The site considered here, on the CRISPR-associated protein Csx16 from Pseudomonadota, poses a problem of mixed chemistry. Nonpolar side chains lie among acidic and basic ones, and several strands offer backbone groups for hydrogen bonding. A binder has to cover the greasy parts without leaving a buried polar group unpaired. Our binder is a nanobody, numbered sequentially along its chain, as is the target.

Target sequence: MRWFITRHPGAKAWALNQSLNIDRFESHLVIDDIKPCDIVIGTLPIHLAEQVCCVGARYIHLSLTLPEHLRGRELTAHQMNQCDAKLTEYSITKIAPKER

Starting nanobody: QVQLVESGGGLVQAGDSLRLSCAASGRTSGLSFLGWFRQAPGKERERVASILIILNQIDYADSVKGRFTISRDNAKRTLYLQMNTLKPEDTAVYYCAASETLTNYYWGQGTQVTVSS

Every structure here is computed, and changes in binding are judged by scoring the modelled interface, with nothing measured in the lab.

Two binder loops make the initial contacts. In CDR2, I54 lies against target I60, L87, T88 and E89, L55 against target I41, and Q57 along the target's S19 to N21 loop. In CDR3, L102 rests on target W14, while T103 and N104 hydrogen-bond to target D84. Below, residues not marked as the target's belong to the binder, and each mutant is built from and compared with the best design so far.

## Mutant 1

D59->E/L102->G/N104->K is predicted to diminish binding and is set aside. The model cannot place this mutant with confidence, so we reason from the old contacts. Glycine removes the leucine side chain that covers target W14, and lysine replaces an amide bonded to target D84. Either could matter, whereas D59 has no steady contact to lose.

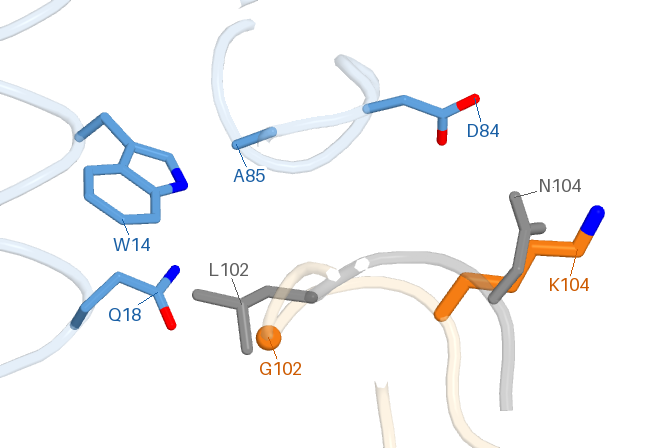
L102->G/N104->K near target W14, D84 and A85, with old side chains in gray, new ones in orange and target residues in blue. These views use one predicted model apiece and draw its polar contacts as dashes; the text counts only contacts that most of the models share.

## Mutant 2

I54->F/L55->R/L102->F is inferior by the score and is dropped. Again there is no reliable pose. Two aliphatic contact residues become rigid rings, and position 55, which touches target I41 and bonds through its backbone to target R2, gains a positive charge. Crowding and repulsion are both plausible.

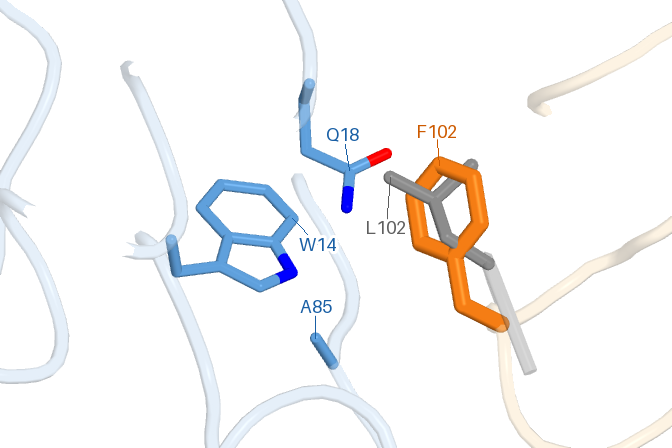
L102->F near target W14, Q18 and A85, with the mutant laid onto the earlier design's pose.

## Mutant 3

With Q57->N/E100->Y/N104->R, predicted binding diminishes, and none is kept. Q57 reaches the backbone of target S19 and N21, N104 bonds to target D84, and E100 only grazes target K86. A shorter amide at 57 or a long cation at 104 could upset those bonds, but the pose is too uncertain to tell.

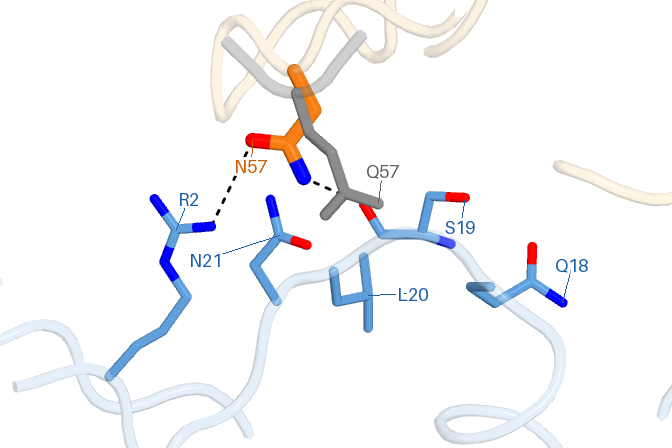
Q57->N beside target R2, S19, L20 and N21.

## Mutant 4

S32->Q/L52->I is predicted to boost binding and becomes the best design so far. In CDR1, S32 has no steady contact, but the longer glutamine reaches the backbone of target L87 and hydrogen-bonds to it. Position 52 brushes target L20 before and after, and T103 loosens against target D84. The new bond is the likeliest explanation, although the two mutations are not tested apart.

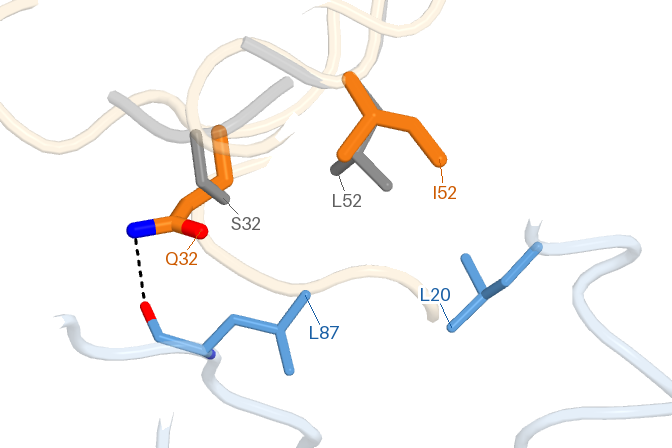
S32->Q/L52->I with target L20 and L87.

## Mutant 5

I52->L/I54->L/L55->F is inferior by the score and is discarded. All three positions stay hydrophobic, yet no dependable pose emerges. I54 and L55 sit against target I60, L87 and I41, where a shifted branch or an added ring may fit poorly. Matching polarity does not guarantee matching shape.

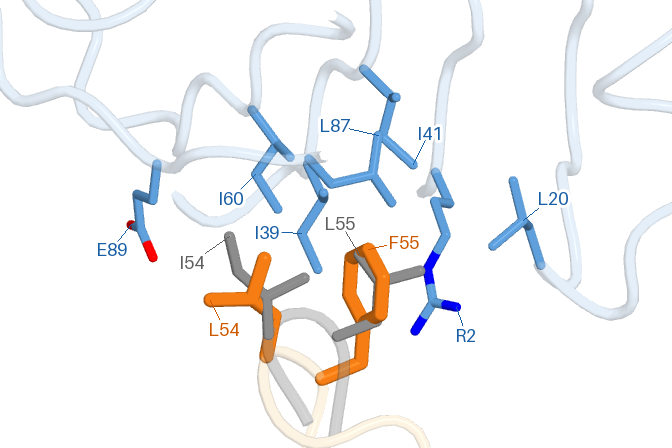
I54->L/L55->F among target I39, I41, I60 and L87.

## Mutant 6

L55->Y/N56->E/T103->L is predicted to diminish binding sharply, and we leave it behind. Tyrosine puts a large ring where leucine meets target I41. N56 only skims target R2, as T103 does target C83 and D84. Glutamate at 56 might be expected to pair with the arginine, but the model finds no trustworthy arrangement in which to check.

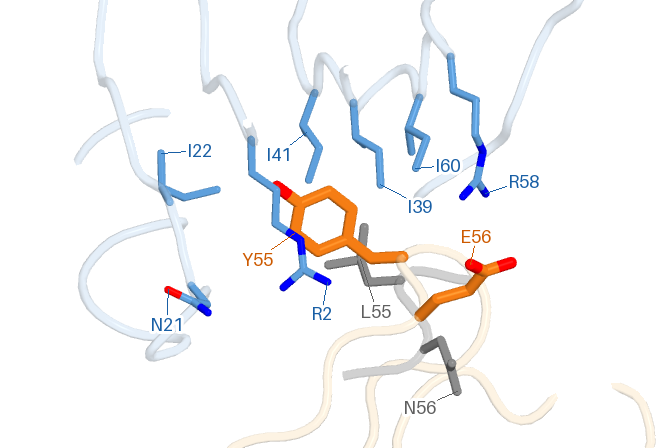
L55->Y/N56->E near target R2, I39, I41 and I60.

## Mutant 7

F33->M/I54->V/Y105->R is superior by the score, and all three mutations carry forward. Valine, one carbon smaller than isoleucine, gives up target T88 but keeps the backbone bond to target R58 and the contacts with target I60, L87 and E89. Q32 now leans on target K86 and L87, and L55 also reaches target L87. Positions 33 and 105 make no steady contact, so the gain may reflect a closer overall fit.

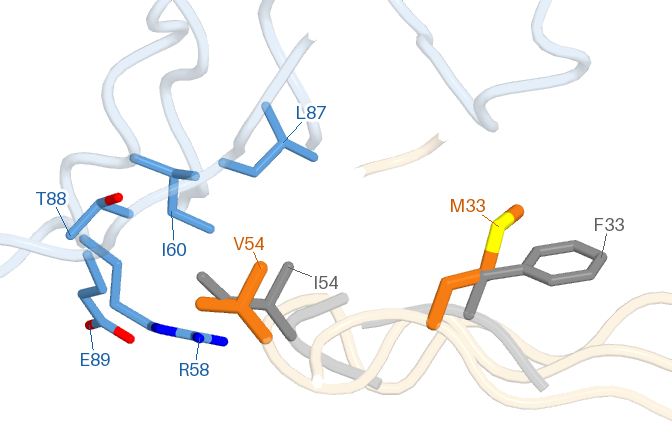
F33->M/I54->V, shown with target R58, I60, L87, T88 and E89.

## Mutant 8

Q57->D/S99->G/T103->I is predicted to boost binding and is adopted. Aspartate trades glutamine's bonds to the target loop for a salt bridge with target R2. I103 lies against target D84, which threonine only grazed, and R105 forms a salt bridge with that same aspartate. G99, like the serine before it, makes no steady contact. The new charge pairs may outweigh what L55 loses, namely its backbone bond to target R2 and its contact with target L87.

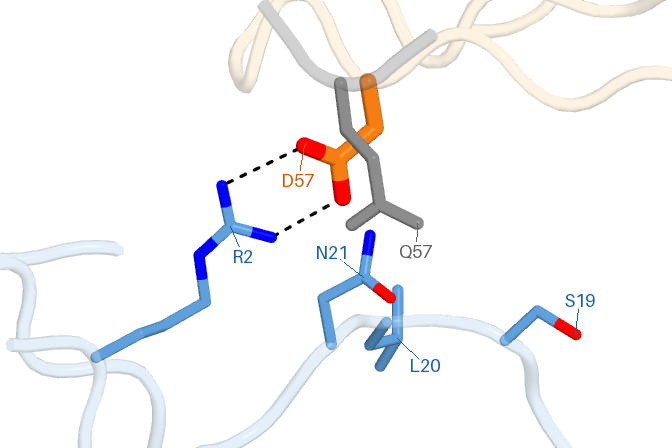
Q57->D with target R2, S19, L20 and N21.

## Mutant 9

The single mutation E100->Y is superior by the score and joins the best design so far. Both glutamate and tyrosine merely brush target K86, and the only contact gained is between V54 and target E89, one already seen earlier. The contacts do not explain the result. Tyrosine may help shape CDR3, or removing a negative charge near target D84 may help. The same mutation appears in mutant 3, so an inferior combination can hide a useful change.

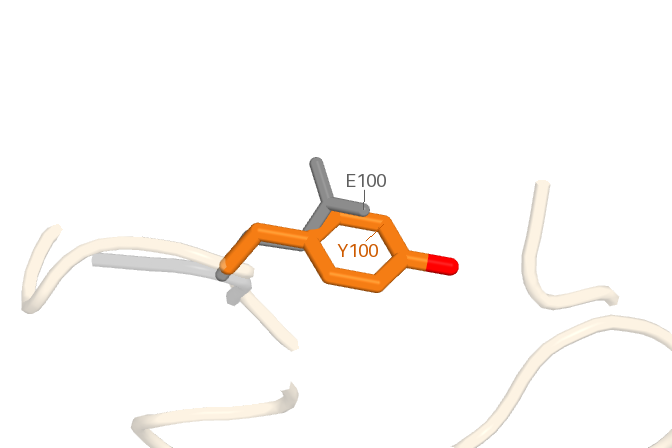
E100->Y, with no target residue close enough to be drawn.

## Mutant 10

I52->V/V54->D/D57->Y is far inferior by the score and is rejected. No pose is convincing. Aspartate at 54 would bring a negative charge against nonpolar target I60 and L87 and near acidic target E89, while tyrosine at 57 cannot form the salt bridge with target R2. Both look costlier than trimming the peripheral I52.

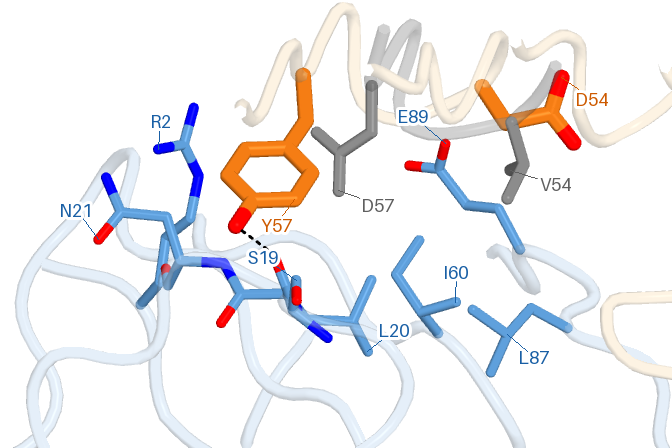
V54->D/D57->Y near target R2, N21, I60, L87 and E89.

## Mutant 11

D57->N alone is predicted to diminish binding, so aspartate stays. Asparagine is nearly the same size but neutral. It hydrogen-bonds to target R2 and N21 and to the backbone of target S19, yet the salt bridge is gone. We can infer that pairing the arginine's charge is worth more here than these neutral bonds.

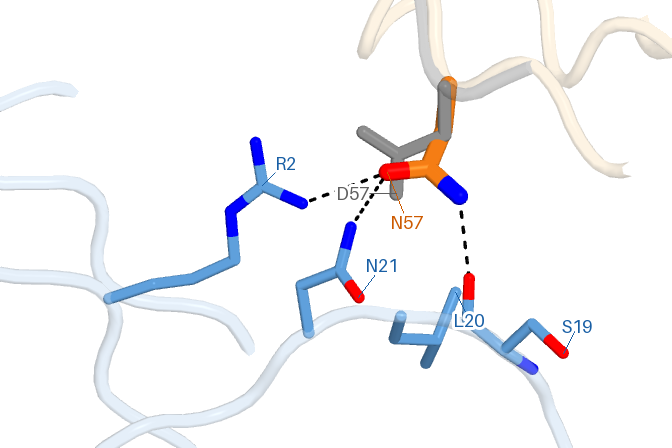
D57->N beside target R2, S19, L20 and N21.

## Mutant 12

For L55->I/G99->S/T101->N, predicted binding diminishes greatly, and the mutant is dropped. Isoleucine recovers a backbone bond to target R2 and still touches target I60, but loses target I41. V54 also slips off target E89. N101 preserves threonine's hydrogen bond to target D84 and its contact with target K86, and S99 has no steady partner. Poorer nonpolar coverage is one candidate cause, and lost glycine flexibility in CDR3 is another.

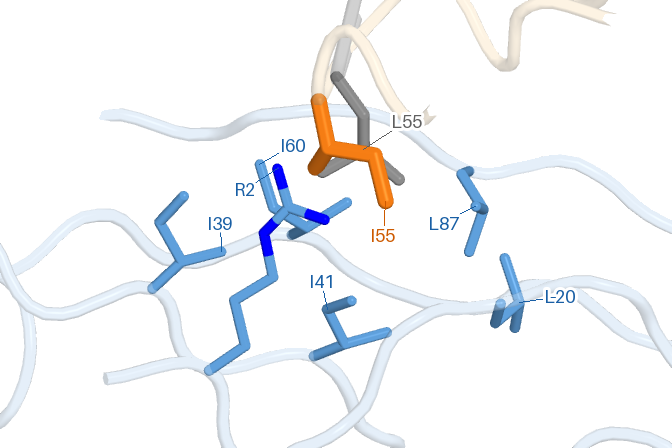
L55->I among target R2, I39, I41, I60 and L87.

## Mutant 13

L55->Y/Y100->E/I103->D proves far inferior by the score and goes no further. Tyrosine at 55 actually touches more, spanning target R2, I39, I41 and I60 and bonding to the backbone of target L20. In CDR3, however, D103 leaves target D84, and T101 loses its hydrogen bond to that residue. Two added carboxylates near a target aspartate suggest repulsion, although the tyrosine cannot be cleared of blame.

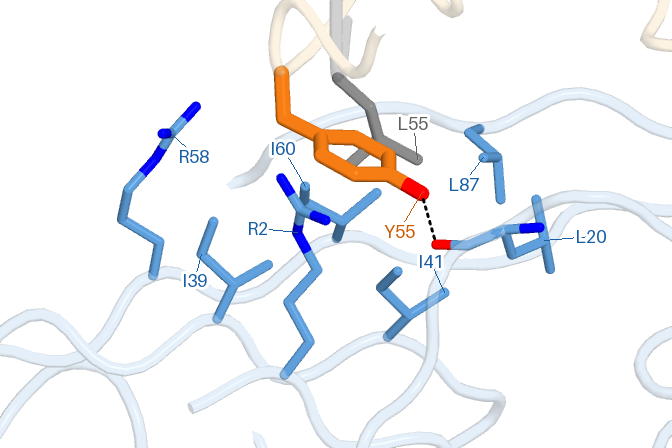
L55->Y with target R2, L20, I39, I41 and I60.

## Mutant 14

S29->T/V54->I/D57->N is predicted to diminish binding and is not retained. Position 29 stays out of steady contact. Isoleucine at 54 regains target T88 but here lacks the backbone bond to target R58, and N57 again swaps the salt bridge for neutral bonds. Since D57->N is unfavorable by itself, this result says little about the other two mutations.

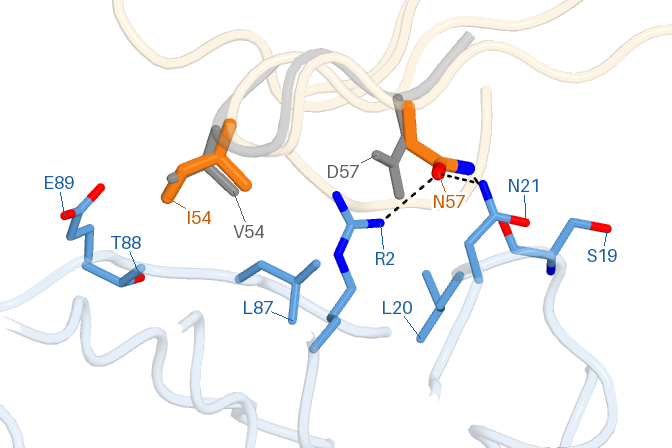
V54->I/D57->N near target R2, N21, L87, T88 and E89.

## Mutant 15

L102->I, with no other change, is far inferior by the score, and leucine remains. The isomer still touches target W14 and A85 and keeps the backbone-to-backbone bond with target A85. It no longer reaches target L87, and neighboring T101 loses its bond to target D84. Moving the branch closer to the backbone apparently alters both the side chain's reach and the seating of the loop.

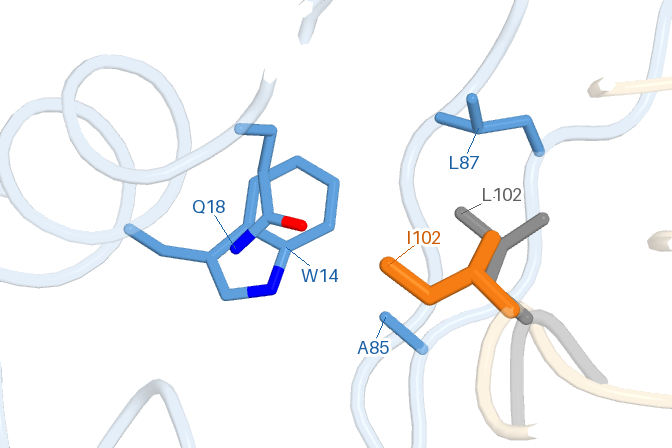
L102->I with target W14, Q18, A85 and L87.

## Mutant 16

V54->M/T101->V/I103->L is predicted to diminish binding steeply and is discarded. Methionine covers valine's partners plus target T88, but the backbone bond to target R58 disappears. V101 has threonine's shape without its hydroxyl, so it touches target D84 and K86 but cannot make the side-chain hydrogen bond. L103 makes no steady contact. Each mutation thus removes an interaction, and the losses may add up.

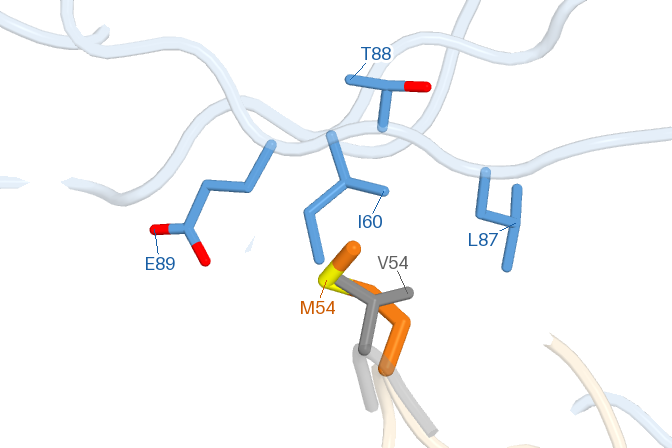
V54->M against target I60, L87, T88 and E89.

## Mutant 17

By the score, D57->Y/T101->N is inferior, and neither mutation is kept. Tyrosine lies along target S19, L20 and N21 and bonds to the backbone of target S19, but the salt bridge with target R2 is lost. N101 keeps threonine's contacts. As in mutant 11, the missing charge pair is the likelier cause.

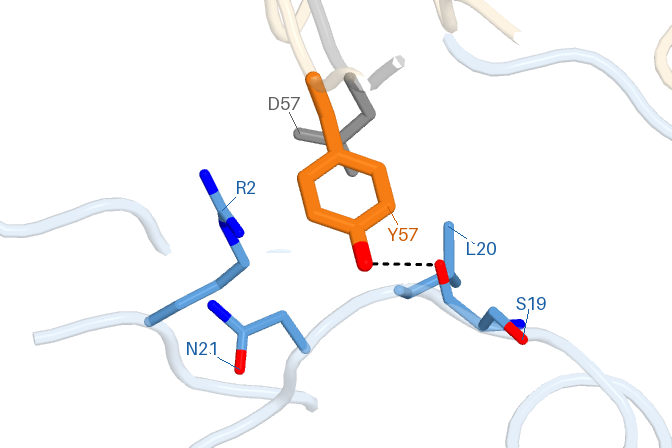
D57->Y beside target R2, S19, L20 and N21.

## Mutant 18

Y100->N is predicted to diminish binding markedly, so tyrosine stays. Asparagine only skims target D84, A85 and K86, but T101 loses both its bond to target D84 and its contact with target K86. Tyrosine also outperforms glutamate here, which suggests that the ring helps hold CDR3 in position. Removal of charge cannot be its whole benefit, since asparagine is neutral too.

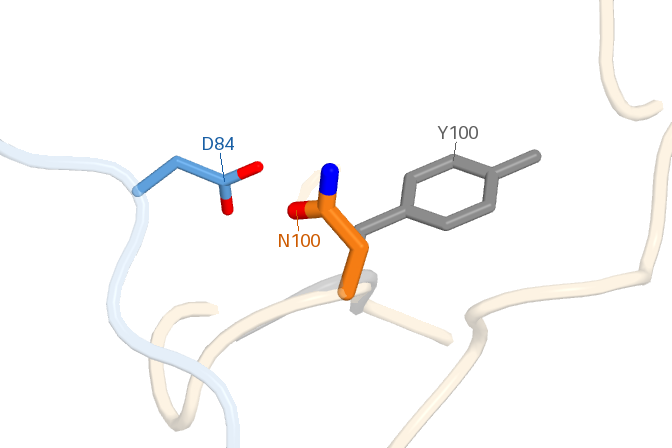
Y100->N near target D84, with the old binder laid onto the new pose.

## Mutant 19

V54->P comes out inferior by the score and is not adopted. Proline has no backbone NH and restricts the loop's geometry. The backbone bond to target R58 vanishes, and of valine's side-chain partners only target L87 remains. L55 shifts from target I60 toward target L87. Both the lost bond and the thinner packing probably contribute.

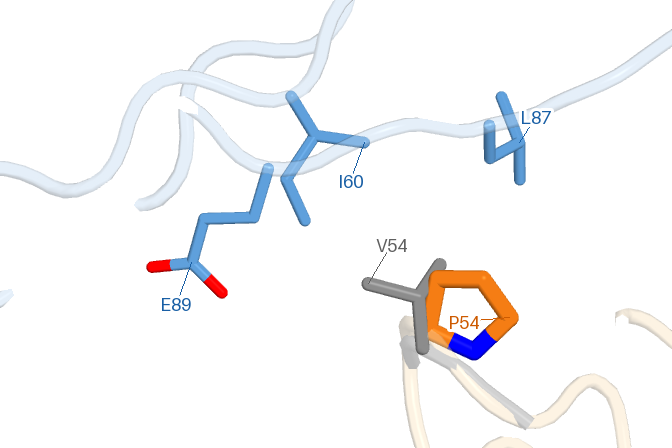
V54->P with target I60, L87 and E89.

## What this target wants

The best design overall is mutant 9, which carries S32->Q/F33->M/L52->I/I54->V/Q57->D/S99->G/E100->Y/T103->I/Y105->R. It is far superior to the start by the score, though its predicted interface is only moderately confident.

Final nanobody: QVQLVESGGGLVQAGDSLRLSCAASGRTSGLQMLGWFRQAPGKERERVASIIIVLNDIDYADSVKGRFTISRDNAKRTLYLQMNTLKPEDTAVYYCAAGYTLINRYWGQGTQVTVSS

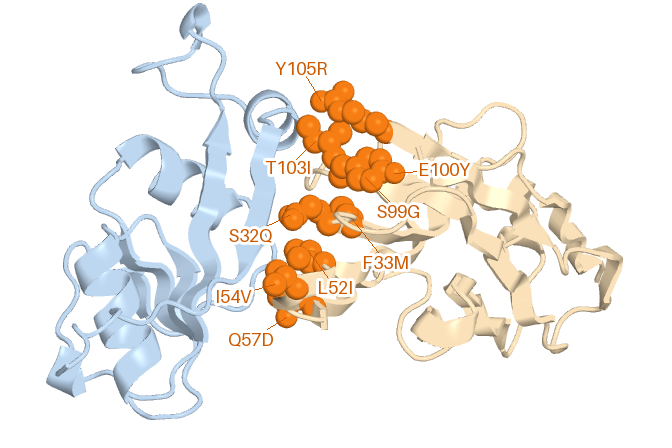
The whole final complex, with the target in pale blue, the binder in pale orange and the side chains that differ from the start as orange spheres.

In CDR2, the predictions favor a compact nonpolar residue at 54, with valine touching target I60 and L87 while its backbone bonds to target R58. They favor leucine at 55, covering target I41 and I60, and aspartate at 57, paired with target R2. In CDR1, glutamine at 32 is long enough to bond to the backbone of target L87.

In CDR3, they favor leucine at 102, spanning target W14, A85 and L87, and a hydrogen-bond donor such as threonine at 101 for target D84. Isoleucine at 103 rests against that aspartate, and tyrosine at 100 seems to support the loop while hardly touching the target. The evidence is firmest at 54, 57, 100 and 102, where single mutations are tested. The other preferences rest on contacts and combined changes.

The predictions argue against neutralizing 57, placing proline at 54, exchanging the ring at 100 for a small polar or acidic group, and even rebranching the leucine at 102. Less directly, they discourage charges or aromatic rings at 54 and 55, and added acids near target D84. Extra contacts alone are a poor guide at this site, where the favored designs pair nonpolar side chains of the right shape with a few well-placed polar partners.